Designing an antibody against a thioredoxin domain

The binder covers a surface made mostly of loops, along with part of a helix and the edges of strands, on a thioredoxin domain-containing protein from an unclassified Acidobacteriota bacterium. Aromatic and other nonpolar side chains lie here among a few charged ones. All structures and binding outcomes below come from computer models, not measurements.

The target sequence is: MAAGEIGSRLPDFSVNDLRGNALSSANFRGKVVLIDFWATWCQPCKKEMPGYQKLADTYGPRGLVVIGFKFDNMPDTEDPLQFAKSIGVHYPLAVATEDVRQRFGGIEGLPTTMIYDRDGILRTKVIGFEYAEKIEQALKPLL

The starting binder, an antibody Fv, is: VH: QVQLVESGAEVKKPGSSVKVSCKASGGIYALYFVSWVRQAPGRGLEWMGRFSHIFGITNYAQNFPGRVTITADKSTSTVYMELRSLTSDDTAVYYCARLKQMIYMDVWGQGTMVTVSS VL: AIRMTQSPSTLSASVGDRVTITCRASQTIYDFLAWYQQKPGKAPKLLIYDASSLQSGVPSRFSGSGSGTEFTLTISSLQPDDFATYYCQQTDKRFKSTFGQGTRLEIK

The predicted pose of the binder on its target:
């Protein structure tokens, strides 16, 4: 099963988040993992991310992990941490380097949301903006 | 300062094709996201499609099925829109526009008049 | 495709008037809405993005409001330079856009 296709596994990664904290895929064994690819120049990403923060708050105790990977292939239009602060987002944010993007099978557009189940299997992939309520419907059965 | 310069006016016969160019001046990011919009005389604006240079993909309006192709040439900072199987209903001014934040048209070309007549 | 309906189609007003133009979406577009001004023979000009954010260089007498399905463009004190046609535009989650049919603002 090719990376980034439904049924593929959560790729191995070990990076530092934007605050300098370690972020490793090994730490998420047994968790439902929501990966969101975004950028500071992506307005639909900006509109989507507060809903994902609410999902992280609501379902974190039930084993949801939310991680944002920021594209680095174009200059930021504002400081990424100030961007996150302005919309109330504080789940882990890291850089989606070319290596990270390739490990996820290449990312074809922004935003892109990927939901992996507790066995690390990709169950949902959405390219483009999606309502948080619909994302919630996809992730709840996996918890 | 970003400017978009389109190719000159064209007169075409029904059944032919037209290819309009849109060349960006200014910064490297001018053509990362481009839309094409047309306007028939006395009519409103009609979105035709969108090119994402960053991702190499195109989104097309449903009302031009199979008739529109949008392409780009990175080396010349130029985006093209080709409309095939022309009819008199395709007589319009064709605009290219750069997209702010992936979706909002903040810089427009001057427009290219395409007249389709037999 | 999401339909955008503007009202009124034509509006007559005097210099100094407060003018309001409405745009309705056939389904929610959150606030992914822009307003454009177009004068005859010219390309459109972006006025408002994200439903309410003023584009750089646009006079502060222009403002936008709304979310979901109903949006308004307001000109607080009409100037002679504001005589134009106005369009709303949405972009959906698949990056397809549609325009409203336009509102022609005429001076009385």
């Amino acid at each position: 099963m090719a990376a980034g296709e439904i049924g593929s596994r959560l790729p191995d990664f070990s990076v530092n988040d934007l605050r300098g904290n370690a972020l490793s895929s090994a730490n998420f064994r047994g968790k439902v993992v929501l990966i969101d690819f975004w950028a500071t120049w992506c307005q639909p990403c900006k509109k989507e991310m507060p809903g994902y923060q609410k999902l992280a708050d609501t379902y974190g105790p039930r084993g949801l992990v939310v991680i944002g990977f920021k594209f680095d292939n174009m200059p930021d239009t504002e400081d990424p941490l100030q961007f996150a602060k302005s919309i109330g987002v504080h789940y882990p944010l890291a850089v989606a380097t070319e290596d990270v993007r390739q490990r996820f099978g290449g990312i074809e557009g922004l935003p892109t949301t990927m939901i992996y189940d507790r066995d690390g299997i990709l169950r949902t992939k959405v390219i483009g903006f999606e309502y948080a309520e619909k994302i919630e419907q996809a992730l709840k059965p996996l918890l | 300062q970003v400017q978009l310069v389109e190719s000159g006016a064209e007169v075409k016969k029904p059944g032919s094709s037209v290819k309009v160019s849109c060349k960006a001046s200014g910064g490297i990011y001018a053509l990362y996201f481009v839309s094409w919009v047309r306007q028939a005389p006395g009519r409103g604006l009609e979105w035709m499609g969108r090119f994402s240079h960053i991702f190499g993909i195109t989104n097309y309006a449903q009302n031009f099925p199979g008739r529109v192709t949008i392409t780009a040439d990175k080396s010349t900072s130029t985006v093209y829109m080709e409309l095939r199987s022309l009819t008199s209903d395709d007589t319009a001014v064709y605009y290219c526009a750069r997209l702010k934040q992936m979706i909002y048209m903040d810089v427009w070309g001057q427009g290219t008049m395409v007249t389709v007549s037999s | 495709a999401i339909r955008m309906t503007q009202s009124p189609s034509t509006l007559s007003a005097s210099v100094g008037d407060r003018v309001t133009i409405t745009c309705r979406a056939s389904q929610t577009i959150y606030d992914f809405l822009a307003w454009y001004q177009q004068k005859p023979g010219k390309a459109p000009k972006l006025l408002i993005y994200d439903a309410s954010s003023l584009q750089s260089g646009v006079p502060s007498r222009f403002s936008g409001s709304g979310s979901g399905t109903e949006f308004t463009l307001t000109i607080s004190s009409l100037q002679p330079d504001d005589f134009a046609t106005y369009y709303c535009q949405q972009t959906d989650k698949r990056f397809k856009s549609t325009f409203g049919q336009g509102t022609r603002l005429e001076i009385k």

Numbering runs sequentially along each chain, with no antibody scheme. Binder residues are marked heavy-chain or light-chain, and unmarked residues belong to the target. Each round mutates the parent, the best design so far.

Light-chain Lys93, in CDR-L3, rests on Phe129 and forms a salt bridge with Glu130, but also lies near Lys134. Is the K93I variant worse at binding than the parent? No, it is predicted to be better, and it becomes the parent. The isoleucine lies against Gly128, and light-chain Arg94 gains a hydrogen bond to the Phe129 backbone. Relief from the neighbouring positive charge may help outweigh the lost salt bridge.

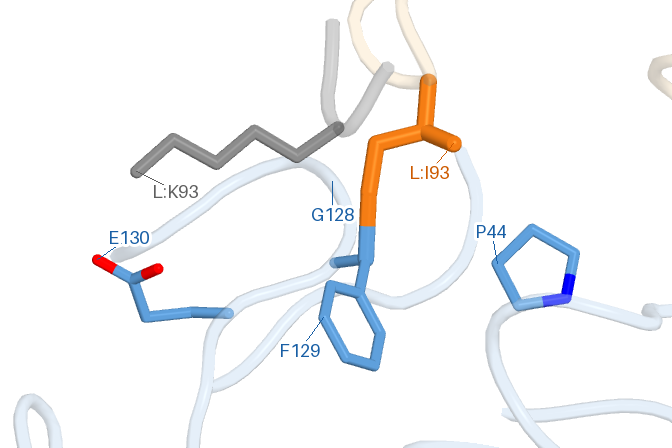
Light-chain K93I near Gly128, Phe129 and Glu130, with the old side chain gray, the new one orange and target residues blue. These views use one predicted model apiece and draw its polar contacts as dashes; the description keeps to bonds found in a majority of the models.

Heavy-chain Phe55, in CDR-H2, nestles against Phe71, Glu108, Gly109 and Leu110. Does F55Y make the binder stick better? No, predicted binding is far worse. The model cannot place this variant reliably, so its contacts are unknown. The site may lack room or a partner for the added hydroxyl.

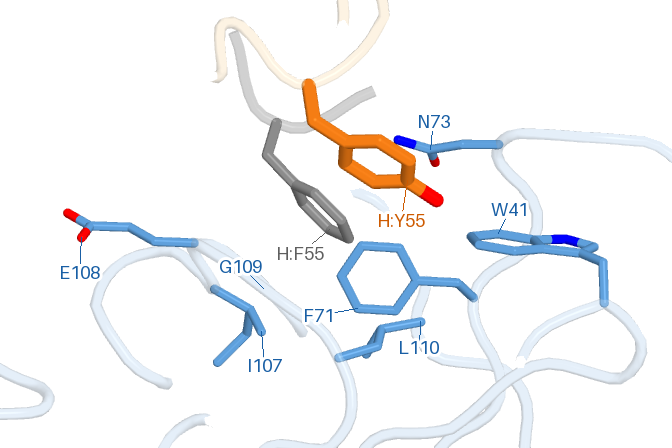
Heavy-chain F55Y, overlaid on the parent's pose, near Phe71, Glu108, Gly109 and Leu110.

Besides heavy-chain Phe55, the aromatic contacts include heavy-chain Tyr29 on Met74 and Pro75, light-chain Tyr30 on Phe129 and Tyr131 with a hydrogen bond to Glu130, and light-chain Phe32 on Pro44, Lys47 and Phe129. Would heavy-chain Y29F/F55M with light-chain Y30F/F32L bind any differently? Yes, far more weakly in the model. Heavy-chain Phe29 has no stable contact, and heavy-chain Met55 misses Leu110. Light-chain Phe30 keeps its aromatic neighbours but loses the hydrogen bond, while light-chain Leu32 retains only Lys47. The losses are widespread, and no single mutation can be blamed.

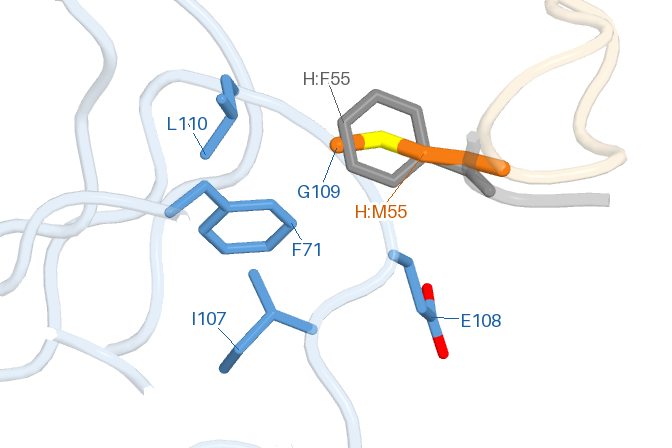
Heavy-chain F55M beside Phe71, Glu108, Gly109 and Leu110.

Heavy-chain Phe33, in CDR-H1, leans on Trp41. Does F33L leave binding better or worse than the parent's? Worse, by prediction. The leucine makes no lasting contact with the target, which suggests that it lacks the reach and flat face needed to meet the tryptophan ring.

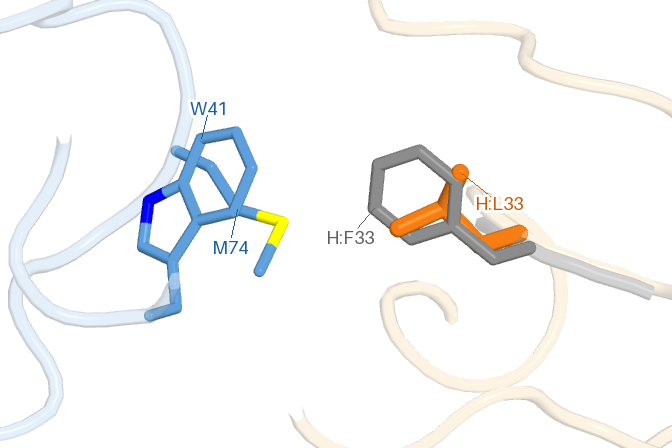
Heavy-chain F33L near Trp41 and Met74.

Light-chain Phe32, in CDR-L1, sits among Pro44, Lys47 and Phe129. What does F32W do to affinity? It sharply reduces the predicted affinity. The tryptophan touches the same residues, but heavy-chain Ile103 loses Pro44, light-chain Asp50 loses its packing against Lys47, and light-chain Arg94 loses its bond to Phe129. The larger ring probably pushes nearby parts of the interface apart.

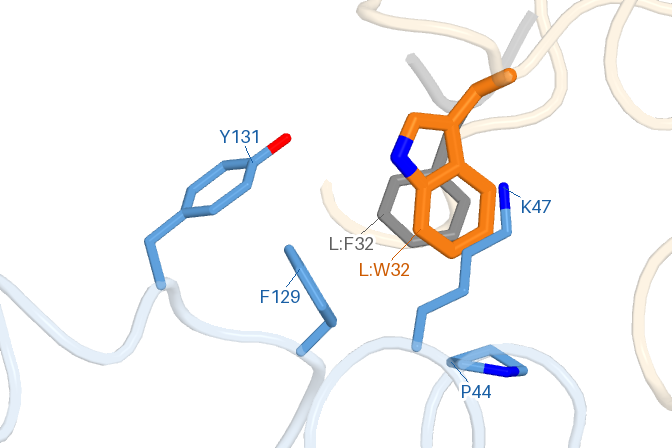
Light-chain F32W among Pro44, Lys47, Phe129 and Tyr131.

Heavy-chain Gln101, in CDR-H3, lies against Gln43. Is binding worse or better with Q101G? The prediction is better, and the mutation is kept. The glycine forms a backbone-to-backbone hydrogen bond with Gln43, although light-chain Arg94 loses its bond to Phe129. Removing the side chain plausibly lets the loop settle closer to the target's helix.

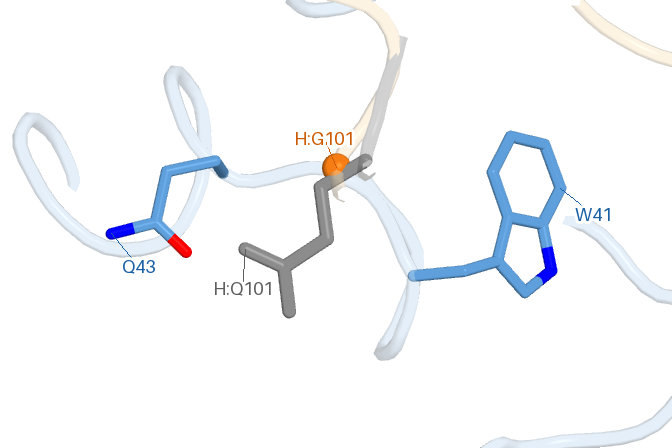
Heavy-chain Q101G beside Trp41 and Gln43.

Light-chain Arg94 now only grazes Glu130. Is the R94N variant worse than the parent? Yes, modelled binding is worse. The asparagine finds no regular partner in this setting, and heavy-chain Ile54 slips off Asn73. These small contact changes do not clearly explain the result.

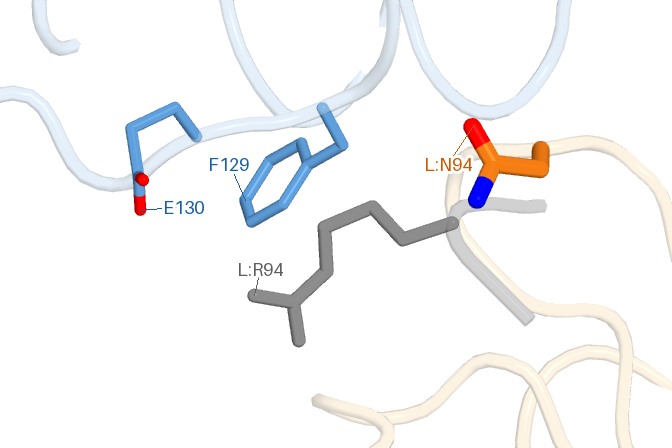
Light-chain R94N near Phe129 and Glu130.

Heavy-chain Ile57 brushes Glu108, heavy-chain Gly101 bonds to Gln43, and heavy-chain Met102 fits against Trp41, Cys42 and Leu110, while light-chain Lys96 has no stable contact. Does heavy-chain I57T/G101Q/M102Q with light-chain K96P improve binding? No, it is predicted to make binding worse. Heavy-chain Thr57 and light-chain Pro96 change little directly. Heavy-chain Gln101 gives up the backbone bond, and heavy-chain Gln102 trades nonpolar packing for a hydrogen bond to the Leu110 backbone. Those two changes are the likeliest costs, and renewed contacts from light-chain Arg94 apparently cannot make up for them.

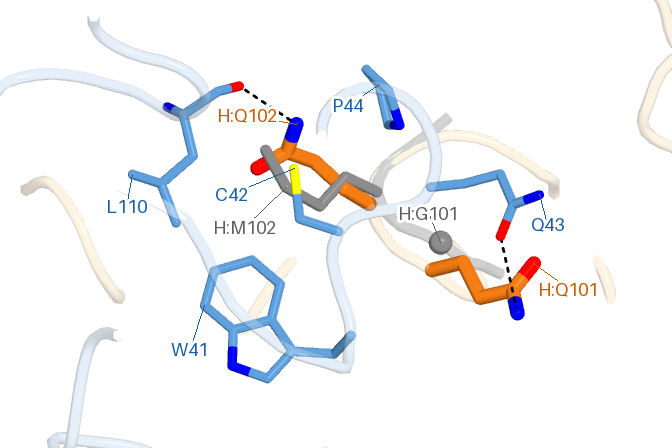
Heavy-chain G101Q/M102Q near Trp41, Cys42, Gln43, Pro44 and Leu110.

Heavy-chain Ile54, in CDR-H2, touches Trp41, Phe71, Asn73 and Met74. Would I54V change binding? No, the computed binding is essentially the same, and the parent stays. Valine loses Phe71 but keeps Trp41 and Met74 and makes a backbone hydrogen bond to Asn73. Either branched nonpolar side chain seems adequate here.

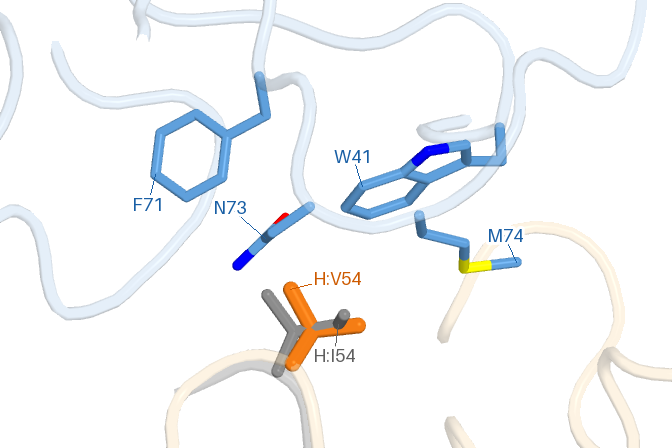
Heavy-chain I54V among Trp41, Phe71, Asn73 and Met74.

Heavy-chain Tyr29 covers Met74 and Pro75, heavy-chain Phe55 occupies the site by Phe71 and Leu110, heavy-chain Gly101 bonds to Gln43, and light-chain Tyr30 meets Glu130 and Tyr131. Does heavy-chain Y29L/F55K/G101I with light-chain Y30M leave binding better or worse? Far worse, the model predicts, and it finds no dependable arrangement for the complex. Removing aromatic rings, putting a charge in a largely nonpolar site and crowding the glycine's position could all contribute.

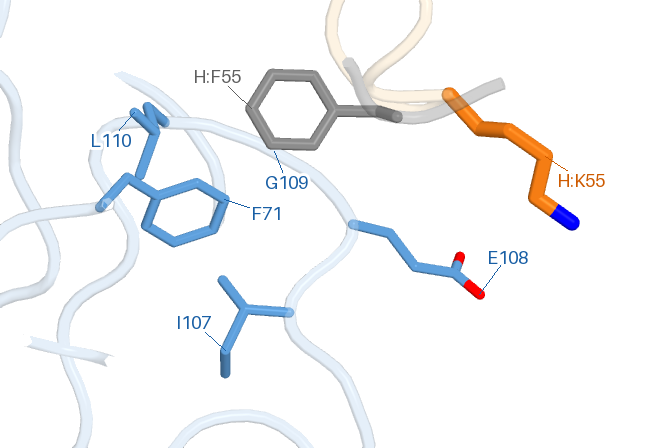
Heavy-chain F55K near Phe71, Glu108, Gly109 and Leu110.

Light-chain Asp92, in CDR-L3, has no consistent contact with the target. What does D92H do to affinity? It raises the predicted affinity and is carried forward. The histidine rests on Pro44 and hydrogen bonds to the Phe129 backbone, while light-chain Phe95 gains contact with Ile127. A ring that can both pack and hydrogen bond seems to suit this spot better than a short acid.

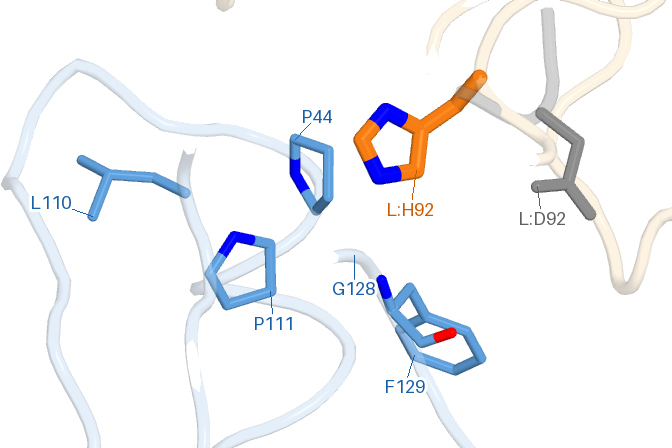
Light-chain D92H near Pro44, Leu110, Gly128 and Phe129.

Heavy-chain Ile57 now lies against Glu108, while heavy-chain Thr58 and light-chain Arg94 and Lys96 make no stable contacts. Is binding worse or better with heavy-chain I57T/T58A and light-chain R94N/K96P? It is predicted to be better, and all four join the parent. Of these, only light-chain Asn94 engages the target, touching Gly128 and Phe129 and hydrogen bonding to the Phe129 backbone. Light-chain Tyr30 and Asp31 gain packing against Lys47, and light-chain Ile93 replaces light-chain His92 against Pro44.

R94N alone fared worse in an earlier parent, so its effect appears to depend on its surroundings. The new proline or the inherited histidine may shape CDR-L3 so that asparagine can reach the target, but this round cannot divide the credit.

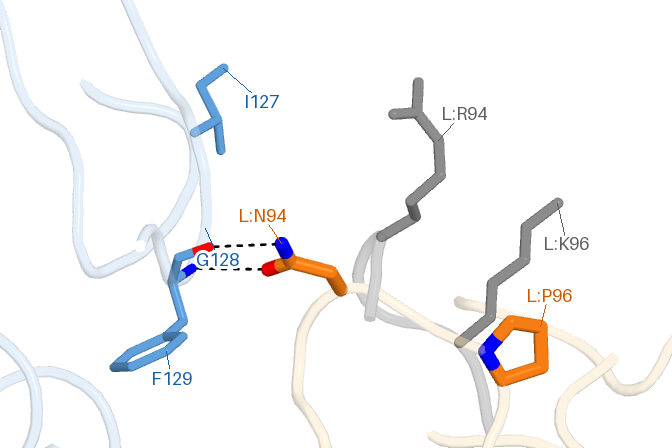
Light-chain R94N/K96P beside Ile127, Gly128 and Phe129.

Heavy-chain Phe33 meets Trp41, heavy-chain Gly101 bonds to Gln43, heavy-chain Ile103 touches Gln43 and Pro44, and light-chain Ile93 spans Pro44, Gly128 and Phe129. Is the variant with heavy-chain F33W/G101P/I103P and light-chain I93N worse than the parent? Yes, far worse by prediction, with no trustworthy placement on the target. Proline restricts the backbone and lacks an amide hydrogen, so two of them may distort CDR-H3. The bulkier ring and the polar replacement for light-chain Ile93 are also possible causes.

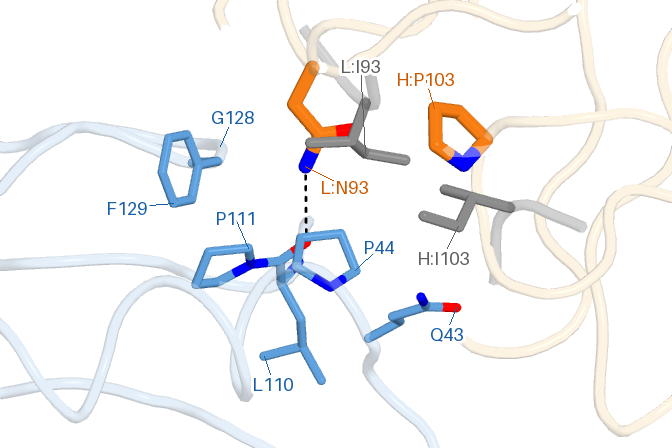
Light-chain I93N and heavy-chain I103P near Gln43, Pro44, Gly128 and Phe129.

Light-chain Phe32 still contacts Pro44, Lys47 and Phe129. Does F32M make the binder stick better? No, predicted binding is worse. Methionine keeps Lys47 and Phe129 but misses Pro44, and light-chain Asp50 no longer packs against Lys47. Together with the leucine and tryptophan variants, this suggests a space closely matched to a phenyl ring.

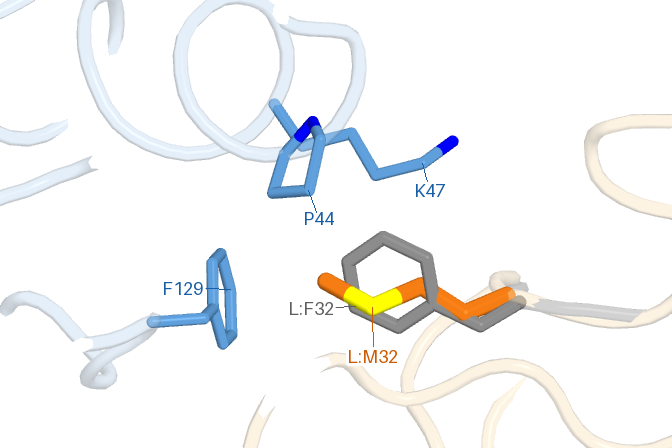
Light-chain F32M among Pro44, Lys47 and Phe129.

Heavy-chain Phe33 and Met102 both touch Trp41, the methionine also reaching Cys42 and Leu110. Light-chain His92 rests on Phe129, and light-chain Asn94 touches Gly128 and bonds to the Phe129 backbone. Would heavy-chain F33W/M102Y with light-chain H92Y/N94V bind any differently? Yes, it is expected to bind far more weakly, and the model settles on no convincing complex. Larger rings may overcrowd the interface, and valine's side chain cannot hydrogen bond, but these effects cannot be separated.

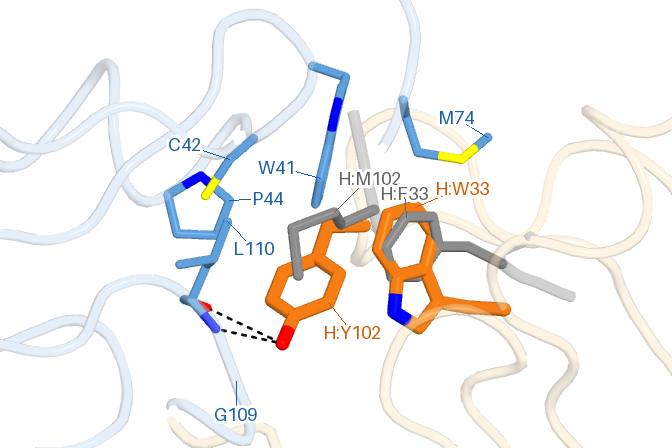
Heavy-chain F33W/M102Y near Trp41, Cys42, Met74 and Leu110.

The best design overall carries heavy-chain I57T/T58A/Q101G and light-chain D92H/K93I/R94N/K96P. It is predicted to bind far better than the starting antibody, with a confidently modelled interface.

Its sequence is: VH: QVQLVESGAEVKKPGSSVKVSCKASGGIYALYFVSWVRQAPGRGLEWMGRFSHIFGTANYAQNFPGRVTITADKSTSTVYMELRSLTSDDTAVYYCARLKGMIYMDVWGQGTMVTVSS VL: AIRMTQSPSTLSASVGDRVTITCRASQTIYDFLAWYQQKPGKAPKLLIYDASSLQSGVPSRFSGSGSGTEFTLTISSLQPDDFATYYCQQTHINFPSTFGQGTRLEIK

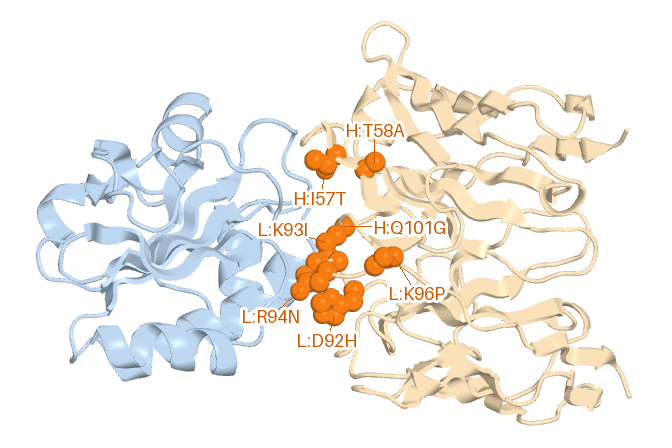
The final complex, with the target pale blue, the binder pale orange and side chains that differ from the start as orange spheres.

On this target, the predictions favor closely fitted nonpolar side chains supported by hydrogen bonds to the target's backbone. On the heavy chain, that means Phe33 against Trp41, Phe55 between Phe71 and Leu110, isoleucine or valine at 54, and glycine at 101 beside Gln43. Heavy-chain Tyr29, Met102 and Ile103 also carry the interface, though they were changed only in combinations.

On the light chain, the predictions favor Phe32 between Pro44, Lys47 and Phe129, with light-chain Tyr30 alongside and light-chain Asp31 and Asp50 pairing with Lys47. Around Gly128 and Phe129 they favor light-chain His92 and Ile93, with light-chain Asn94 supported only in the company of the other mutations. They argue against resizing the key phenylalanines, adding even a hydroxyl at heavy-chain 55, restoring a side chain at heavy-chain 101, or replacing several well-packed residues at once.